The site on ribosome-binding factor A, from an unclassified gammaproteobacterium, poses a mixed chemical problem. On this mostly helical surface, hydrophobic side chains lie among acids, lysines and asparagines, so a binder must cover nonpolar patches while accommodating their polar neighbours.

Target sequence: MTNRIYKIQDLLHKEIAQLLLKDVNNPALDGFITISGVSVSKDLKNAEIFFTTLNTKKTKIEDELNKSKNFIKNELSKRVHLKRVPNLKFTYDKTSESSQRIDNIIKTFNASEKQ

Starting nanobody: QVQLVESGGGLVQAEGSLRLSCLVSGDAFRVLSMGWYRQAPGKQREFVARIYIGGDTDYADSVRGRFTISKDNSKKTLYLQMGSLQPEDTAVYYCRLGELSDYWGQGTQVTVSS

Predicted structure:
């Protein structure tokens, strides 16, 4: 059971990244989308797809991906041998922003101590 | 390389119809969304309509029900069907690749006479 979930997560990660890479590698696009993780629910019905991007318009990209999620799911069903492709939800990976905010707080605190 | 070429603009009487086309060259047609914007003299460029890669659409309130965005994947062409045109629809109309790029067409003039 756990091994199957990890196999599905790895499969979705690879296939979604390849699908988006062709669209995102278009020279007209302003930034790259990188799939940073996939989390599949225990019942295998839902998948949360985490992404990062070089583009500062992260919320707009998240919205565009989620508006396209049914298209992406349908394209996946043509490429993978799963009885059911999970429903998709794209979520911007905030780890970099959270780490940077914490670092800024630490720098401000340390600067106050040196005075 | 990406080129966007608008066409189909012109002079039309109020309540008339026009169909704008935007030919997209290169590999860019498979973007997550595409849209139409317009700019009247002395005003800021404003959103008109968007179509997402899966077929969902979104419209500015001022054109909802009168304009229809669509695309033809085989011709790599984005369309804007404009009906019930009014003088306030007079503007230069631009097509754009979604929110991920600054690629715009050169624009096509639409003039609606009363």
């Amino acid at each position: 059971m756990t091994n199957r979930i990890y196999k599905i997560q790895d499969l979705l990660h690879k296939e979604i990244a390849q699908l988006l890479l062709k669209d995102v590698n278009n020279p007209a696009l302003d930034g790259f989308i990188t799939i940073s993780g996939v989390s599949v629910s225990k019942d295998l019905k839902n998948a949360e797809i985490f992404f990062t991007t070089l583009n500062t318009k992260k919320t707009k990209i998240e919205d565009e991906l989620n508006k396209s999620k049914n298209f992406i799911k349908n394209e996946l069903s043509k490429r993978v041998h799963l009885k059911r492709v999970p429903n998709l939800k794209f979520t911007y990976d905030k780890t970099s922003e959270s780490s940077q905010r914490i670092d800024n707080i630490i720098k401000t605190f340390n600067a106050s101590e040196k005075q | 390389q990406v080129q966007l070429v608008e066409s189909g603009g012109g002079l039309v009487q109020a309540e008339g119809s026009l169909r704008l086309s935007c030919l997209v060259s290169g590999d860019a047609f498979r973007v997550l969304s595409m849209g139409w914007y317009r700019q009247a003299p002395g005003k800021q460029r404003e959103f008109v309509a968007r179509i997402y890669i899966g077929g969902d659409t979104d419209y500015a309130d001022s054109v909802r029900g009168r304009f229809t965005i669509s695309k033809d994947n085989s011709k790599k062409t984005l369309y804007l069907q404009m009906g019930s045109l009014q003088p306030e629809d007079t503007a230069v109309y631009y097509c754009r690749l979604g929110e991920l790029s600054d690629y715009w067409g050169q624009g096509t003039q639409v003039t609606v006479s009363s």

Numbering is sequential along each chain, and CDR1, CDR2 and CDR3 are the nanobody's binding loops. All structures and changes in binding described here are predicted, not measured.

## Positions 56 and 100

Problem: Binder Asp56 in CDR2 grazes target Lys67, and Leu100 in CDR3 rests against target Ile61. What does D56W+L100T do to the starting design?

Solution: The variant is predicted to bind better and becomes the current lead. Trp56 still only grazes the target, while Thr100 hydrogen-bonds to target Asp30 and Asn55 and contacts Lys57, Lys60 and Ile61. Binder Asp58 gains a salt bridge to target Lys67, though binder Glu99 now lies near the like-charged target Asp63. The threonine hydroxyl plausibly helps, but neither change is tested alone.

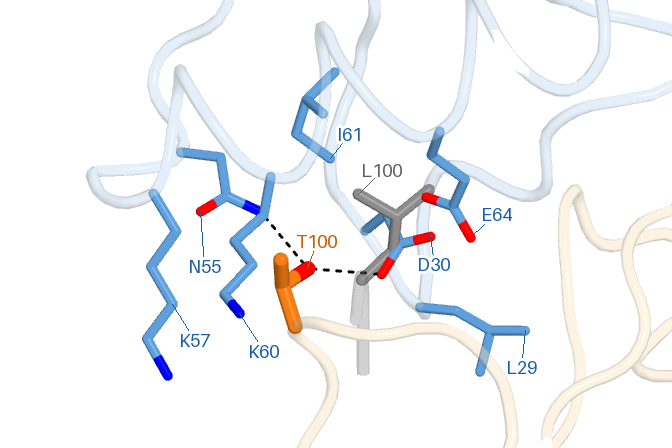
L100T near target Asp30, Asn55 and Ile61, with the old side chain gray, the new one orange and target residues blue. The close-ups each come from a single predicted structure, whose polar contacts are dashed; the text follows the consensus of the predictions, so the two can differ.

## Arginine at 99

Problem: Glu99 in CDR3 sits near another acid, target Asp63. What follows from reversing its charge with E99R?

Solution: Predicted binding is reduced. The nanobody docks differently, with Arg99 hydrogen-bonding to the backbone of target Leu21 and Lys22 and touching Pro27. The long cation may favor a less productive arrangement.

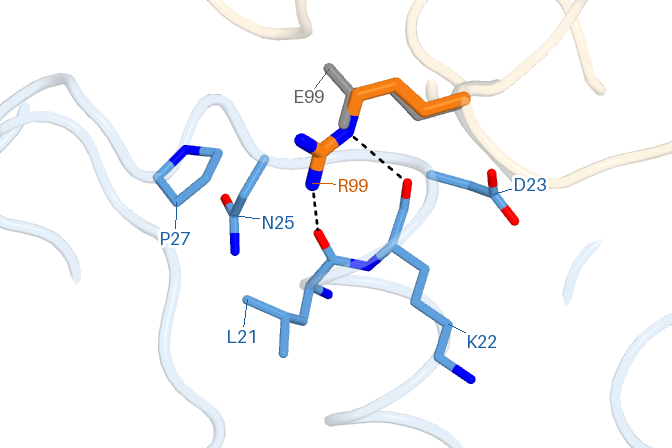
E99R near target Leu21, Lys22 and Pro27, with the old binder overlaid on the new pose.

## Tyrosine at 98

Problem: Gly98 in CDR3 lightly brushes target Asp30 and Glu64. How does G98Y fare?

Solution: Predicted affinity decreases sharply, and no reliable binding arrangement emerges. The loop may lack room for a ring, or need glycine's backbone freedom.

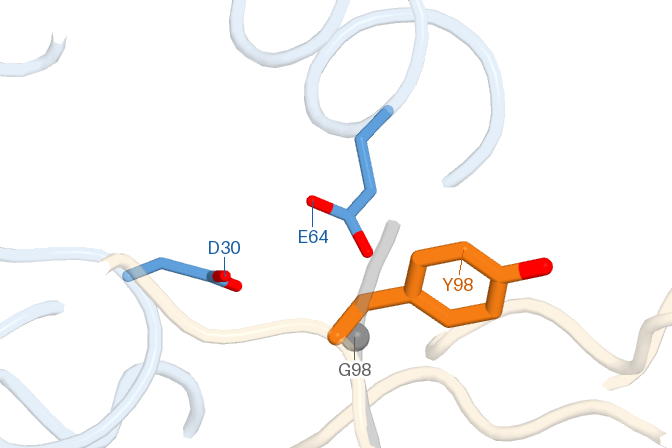
G98Y overlaid on the earlier pose, beside target Asp30 and Glu64.

## Glutamine at 54

Problem: Gly54 in CDR2 just reaches target Phe71. What is the effect of G54Q?

Solution: The variant scores far below the current lead, and its placement is uncertain. Glycine can adopt backbone angles that strain other residues, which may matter here.

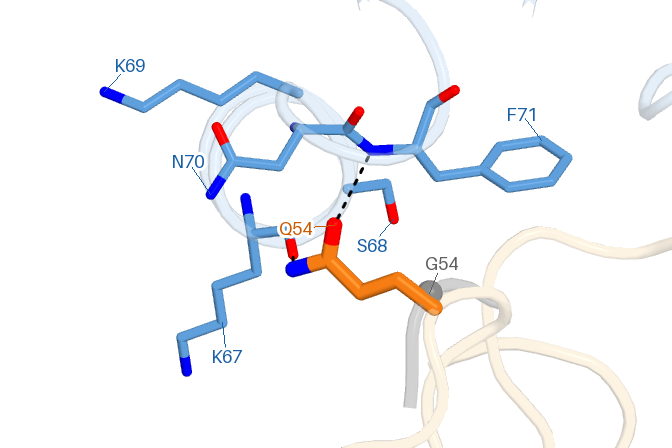
G54Q near target Lys67, Ser68 and Phe71.

## Positions 33 and 58

Problem: Ser33 in CDR1 hydrogen-bonds to target Glu64, and Asp58 in CDR2 pairs with target Lys67. What happens with S33T+D58S?

Solution: The pair is predicted to diminish binding greatly, leaving no dependable model of the contacts. An added methyl could crowd target Glu64, and serine cannot form the salt bridge; either might be responsible.

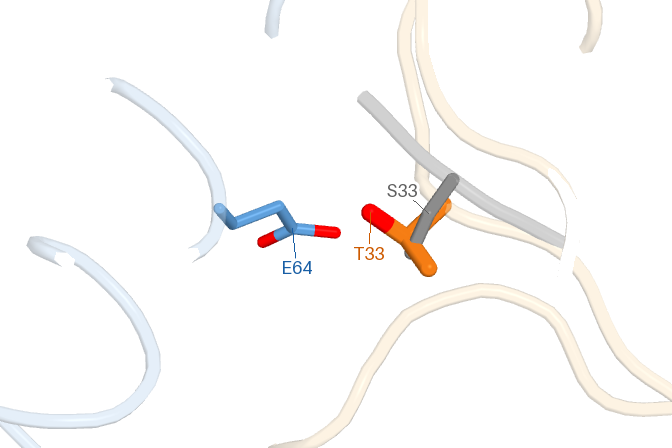
S33T superimposed on the earlier pose, beside target Glu64.

## Glutamate at 53

Problem: Ile53 in CDR2 lies against target Val24 and Phe71. How does I53E compare?

Solution: It is predicted to bind far worse, with no clear docking position. Burying a carboxylate against two nonpolar side chains probably costs hydration without supplying a partner.

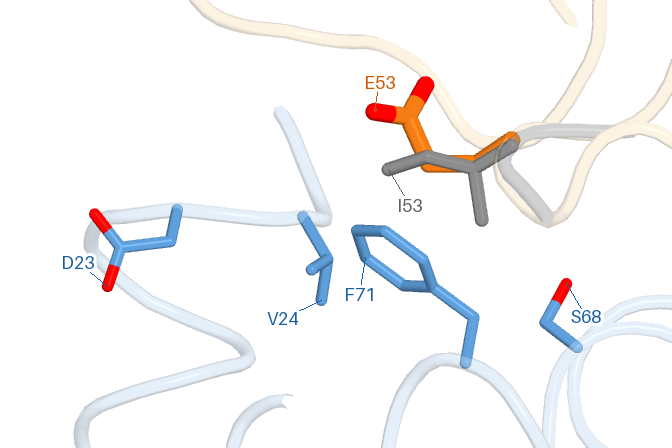
I53E overlaid on the earlier pose, near target Asp23, Val24 and Phe71.

## Aspartate at 99

Problem: Binder Glu99 remains close to target Asp63. Does shortening it with E99D matter?

Solution: Predicted binding is essentially unchanged, so the current lead stays. Asp99 forms a salt bridge with target Lys60 and a backbone hydrogen bond with Glu64, but binder Arg96 now sits near that same lysine. Attraction and repulsion may roughly cancel.

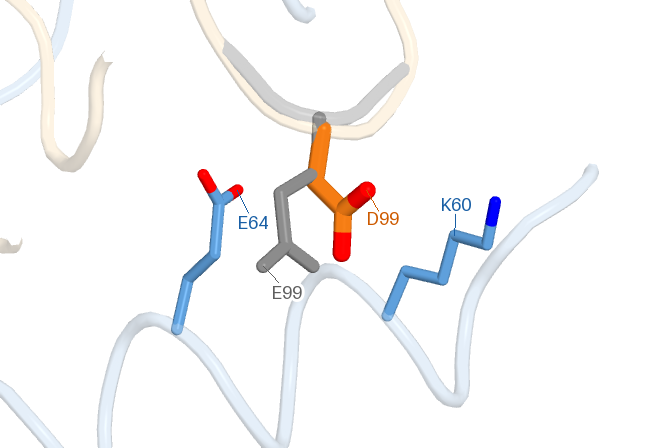
E99D beside target Lys60 and Glu64.

## Lysine at 52

Problem: Tyr52 in CDR2 leans on target Glu64 and Lys67. What does Y52K do?

Solution: Predicted affinity decreases steeply, and the complex cannot be modelled with confidence. Although lysine could pair with the glutamate, tyrosine's broad ring probably covers these long side chains better.

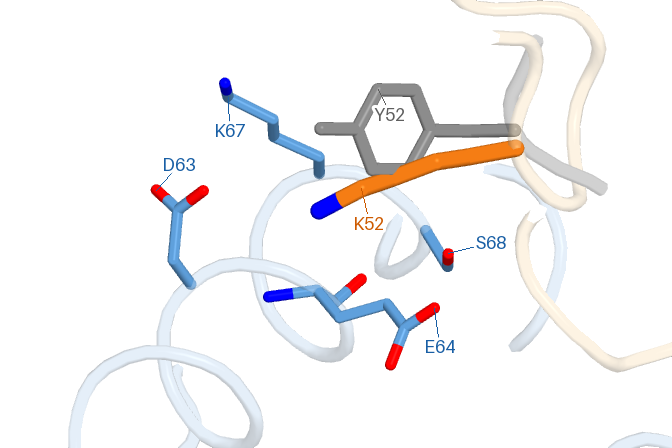
Y52K placed on the earlier pose, near target Glu64 and Lys67.

## Glycine at 56, phenylalanine at 100

Problem: Binder Trp56 skims target Lys67, while binder Thr100 hydrogen-bonds to target Asp30 and Asn55. How does W56G+T100F fare?

Solution: It scores far below the current lead and has no trustworthy pose. Phenylalanine is bulky and lacks the bonding hydroxyl, a plausible cause, although glycine at 56 could also loosen CDR2.

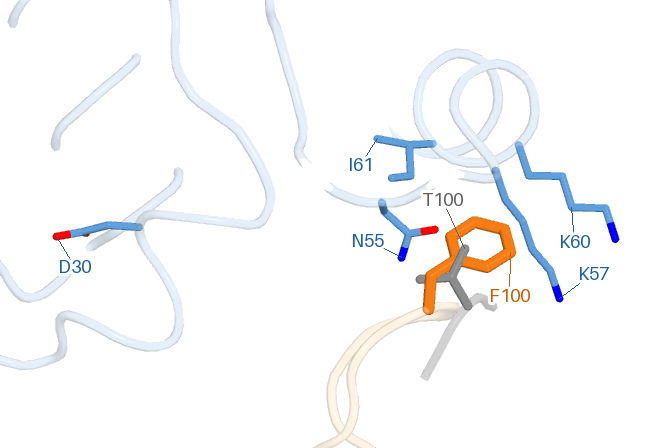
T100F among target Asp30, Asn55, Lys57 and Lys60.

## Aspartate at 53

Problem: Binder Ile53 covers target Val24 and Phe71. What comes of I53D?

Solution: Predicted binding is greatly reduced, and the docking is unresolved. As with glutamate, an acid seems poorly matched to this hydrophobic patch.

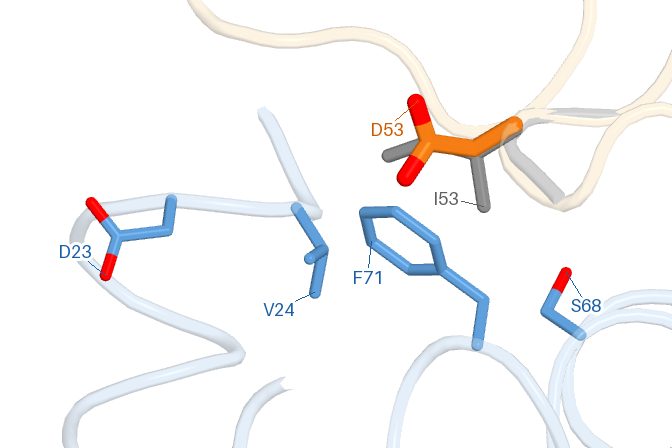
I53D overlaid on the earlier pose, near target Val24 and Phe71.

## Positions 52 and 53

Problem: Binder Tyr52 contacts target Glu64 and Lys67, and its neighbour Ile53 contacts target Val24 and Phe71. What about Y52M+I53T?

Solution: The variant is predicted to bind far worse, without a credible placement. Neither change adds charge, so lost ring or hydrophobic surface may be the cause, though their shares cannot be separated.

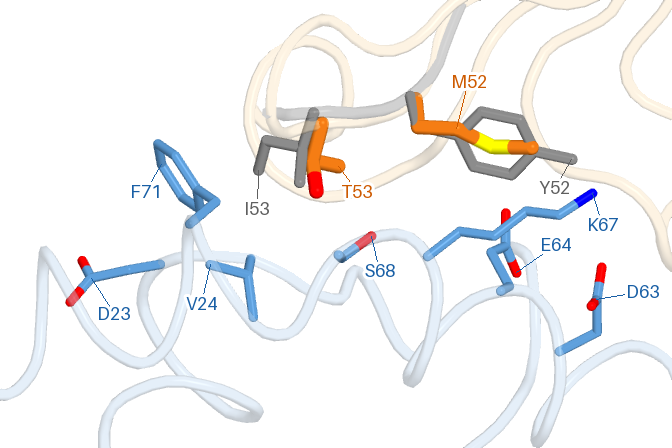
Y52M+I53T superimposed on the earlier pose, near target Val24, Glu64, Lys67 and Phe71.

## Isoleucine at 99

Problem: Binder Glu99 still holds its negative charge near target Asp63. What happens with E99I?

Solution: Predicted affinity increases greatly, and this variant becomes the current lead. Ile99 nestles against target Lys60 and Glu64, and binder residues 99, 100 and 101 all gain backbone hydrogen bonds to target Asp30. Binder Arg96 is no longer close to target Lys57, though binder Asp58 approaches target Asp63. Unlike the charged residues tried here, a compact hydrophobe may fit the carbon stems of lysine and glutamate in a way that seats the whole loop.

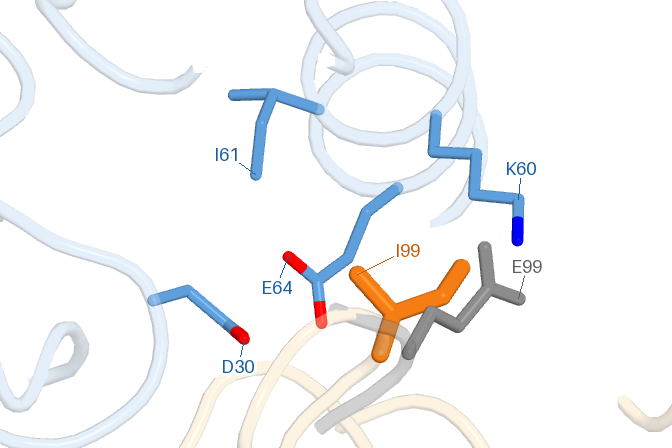
E99I with target Asp30, Lys60 and Glu64.

## Glycine at 28

Problem: Ala28 in CDR1 makes only glancing contact with target Asn26. What is the effect of A28G?

Solution: The change is predicted to boost binding and is carried forward. Gly28 merely brushes target Asn26 and Leu29, but binder Asp27 and Arg30 gain backbone hydrogen bonds to that asparagine, and Arg30 also rests against it. Added flexibility probably lets these neighbours settle closer.

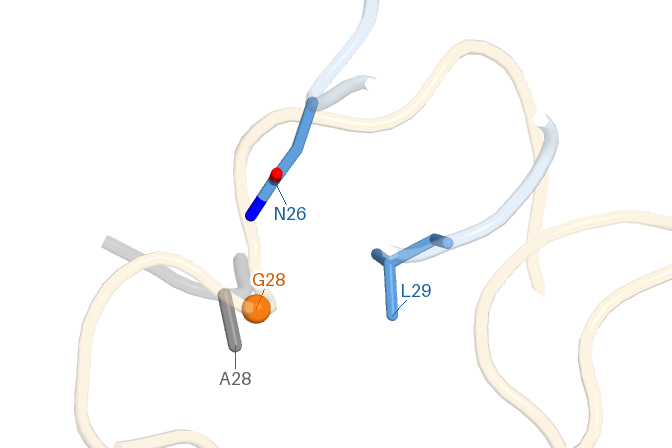
A28G beside target Asn26 and Leu29.

## Positions 99 and 100

Problem: Binder Ile99 lies against target Lys60 and Glu64, and binder Thr100 against target Asn55, Lys57 and Lys60. How does I99F+T100S compare?

Solution: It scores far below the current lead. Phe99 adds packing against target Asp30 and Ile61, while Ser100 keeps threonine's hydrogen bonds but loses its packing. Binder Ser33 and Ser101 lose backbone hydrogen bonds to target Glu64 and Asp30, respectively. The larger ring may displace the loops, the missing methyl may matter, or both.

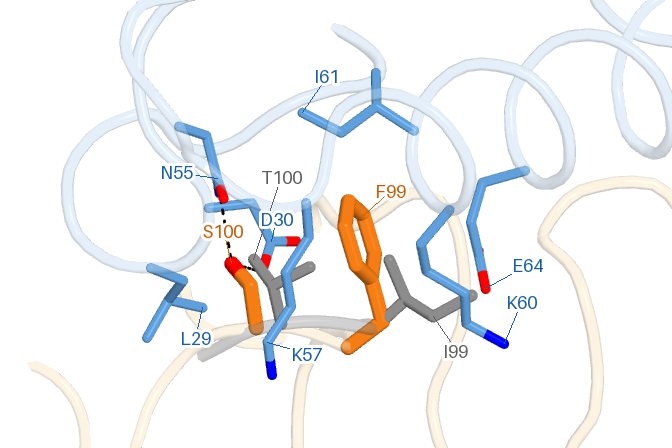
I99F+T100S among target Asp30, Asn55, Lys60, Ile61 and Glu64.

## Positions 33 and 100

Problem: Binder Ser33 hydrogen-bonds to target Glu64, and binder Thr100 to target Asp30 and Asn55. What does S33G+T100V do?

Solution: Predicted binding is strongly reduced, and no convincing complex forms in the model. Both changes remove a hydroxyl, and valine preserves threonine's shape, so lost hydrogen bonds at either position are a likely cause.

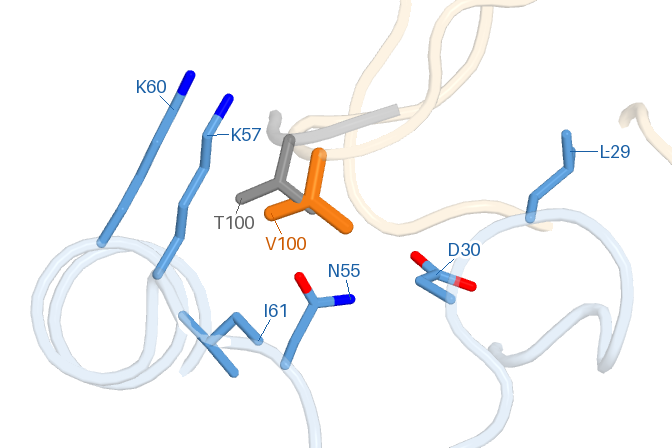
T100V near target Asp30, Asn55 and Lys57.

## Alanine at 54

Problem: Binder Gly54 has only marginal contact with target Phe71. What follows from adding a methyl group with G54A?

Solution: The variant is predicted to bind far worse, with its orientation in doubt. Since alanine and glutamine fare alike, the loop probably needs glycine's geometry or has no space for a side chain.

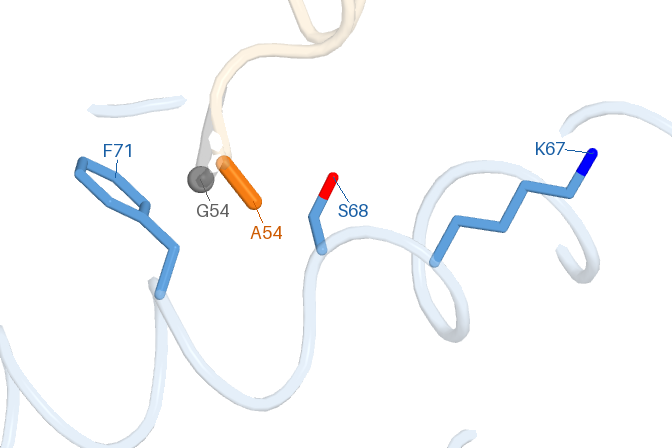
G54A beside target Lys67, Ser68 and Phe71.

## Positions 52 and 103

Problem: Binder Tyr52 rests on target Glu64 and Lys67, and Tyr103 in CDR3 on target Leu29. How does Y52L+Y103F fare?

Solution: Predicted affinity decreases sharply. Leu52 keeps the same partners, Phe103 adds target Ala28, and binder Arg50 gains a salt bridge to target Glu64. Binder Val31 and Ile53 now reach target Asp23, while binder Arg30 loses its hold on target Val24 and Asn26. This rearrangement may outweigh the gains, but it cannot be assigned to either change.

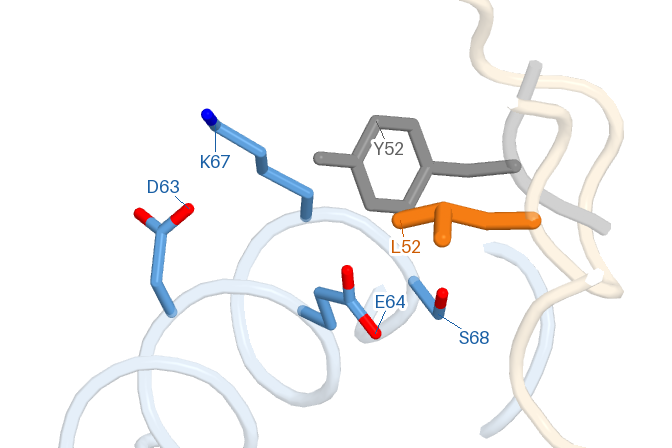
Y52L near target Glu64 and Lys67.

## What the target wants

The best design carries A28G+D56W+E99I+L100T. It is predicted to bind far better than the starting nanobody, with a confidently modelled interface.

Final sequence: QVQLVESGGGLVQAEGSLRLSCLVSGDGFRVLSMGWYRQAPGKQREFVARIYIGGWTDYADSVRGRFTISKDNSKKTLYLQMGSLQPEDTAVYYCRLGITSDYWGQGTQVTVSS

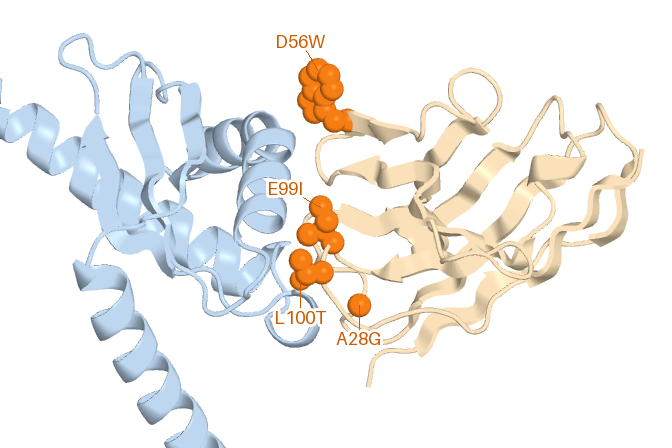
The final complex, with the target pale blue, the binder pale orange and side chains that differ from the start as orange spheres.

In CDR3, the predictions favor a compact hydrophobe at 99 against target Lys60 and Glu64, threonine at 100 bonding to target Asp30 and Asn55, and backbone hydrogen bonds to that aspartate. In CDR1, they favor Gly28, whose neighbours engage target Asn26, and probably the Ser33 hydroxyl facing target Glu64. In CDR2, they favor Tyr52 across target Glu64 and Lys67, hydrophobic Ile53 on target Val24 and Phe71, and glycine at 54. The value of binder Trp56 remains unclear.

The predictions argue against acids at binder position 53, lysine at 52, charge at 99, a side chain at 54 and a bulky ring at 98. Phenylalanine at 99 or 100 also looks unfavorable, although each appears only alongside another change.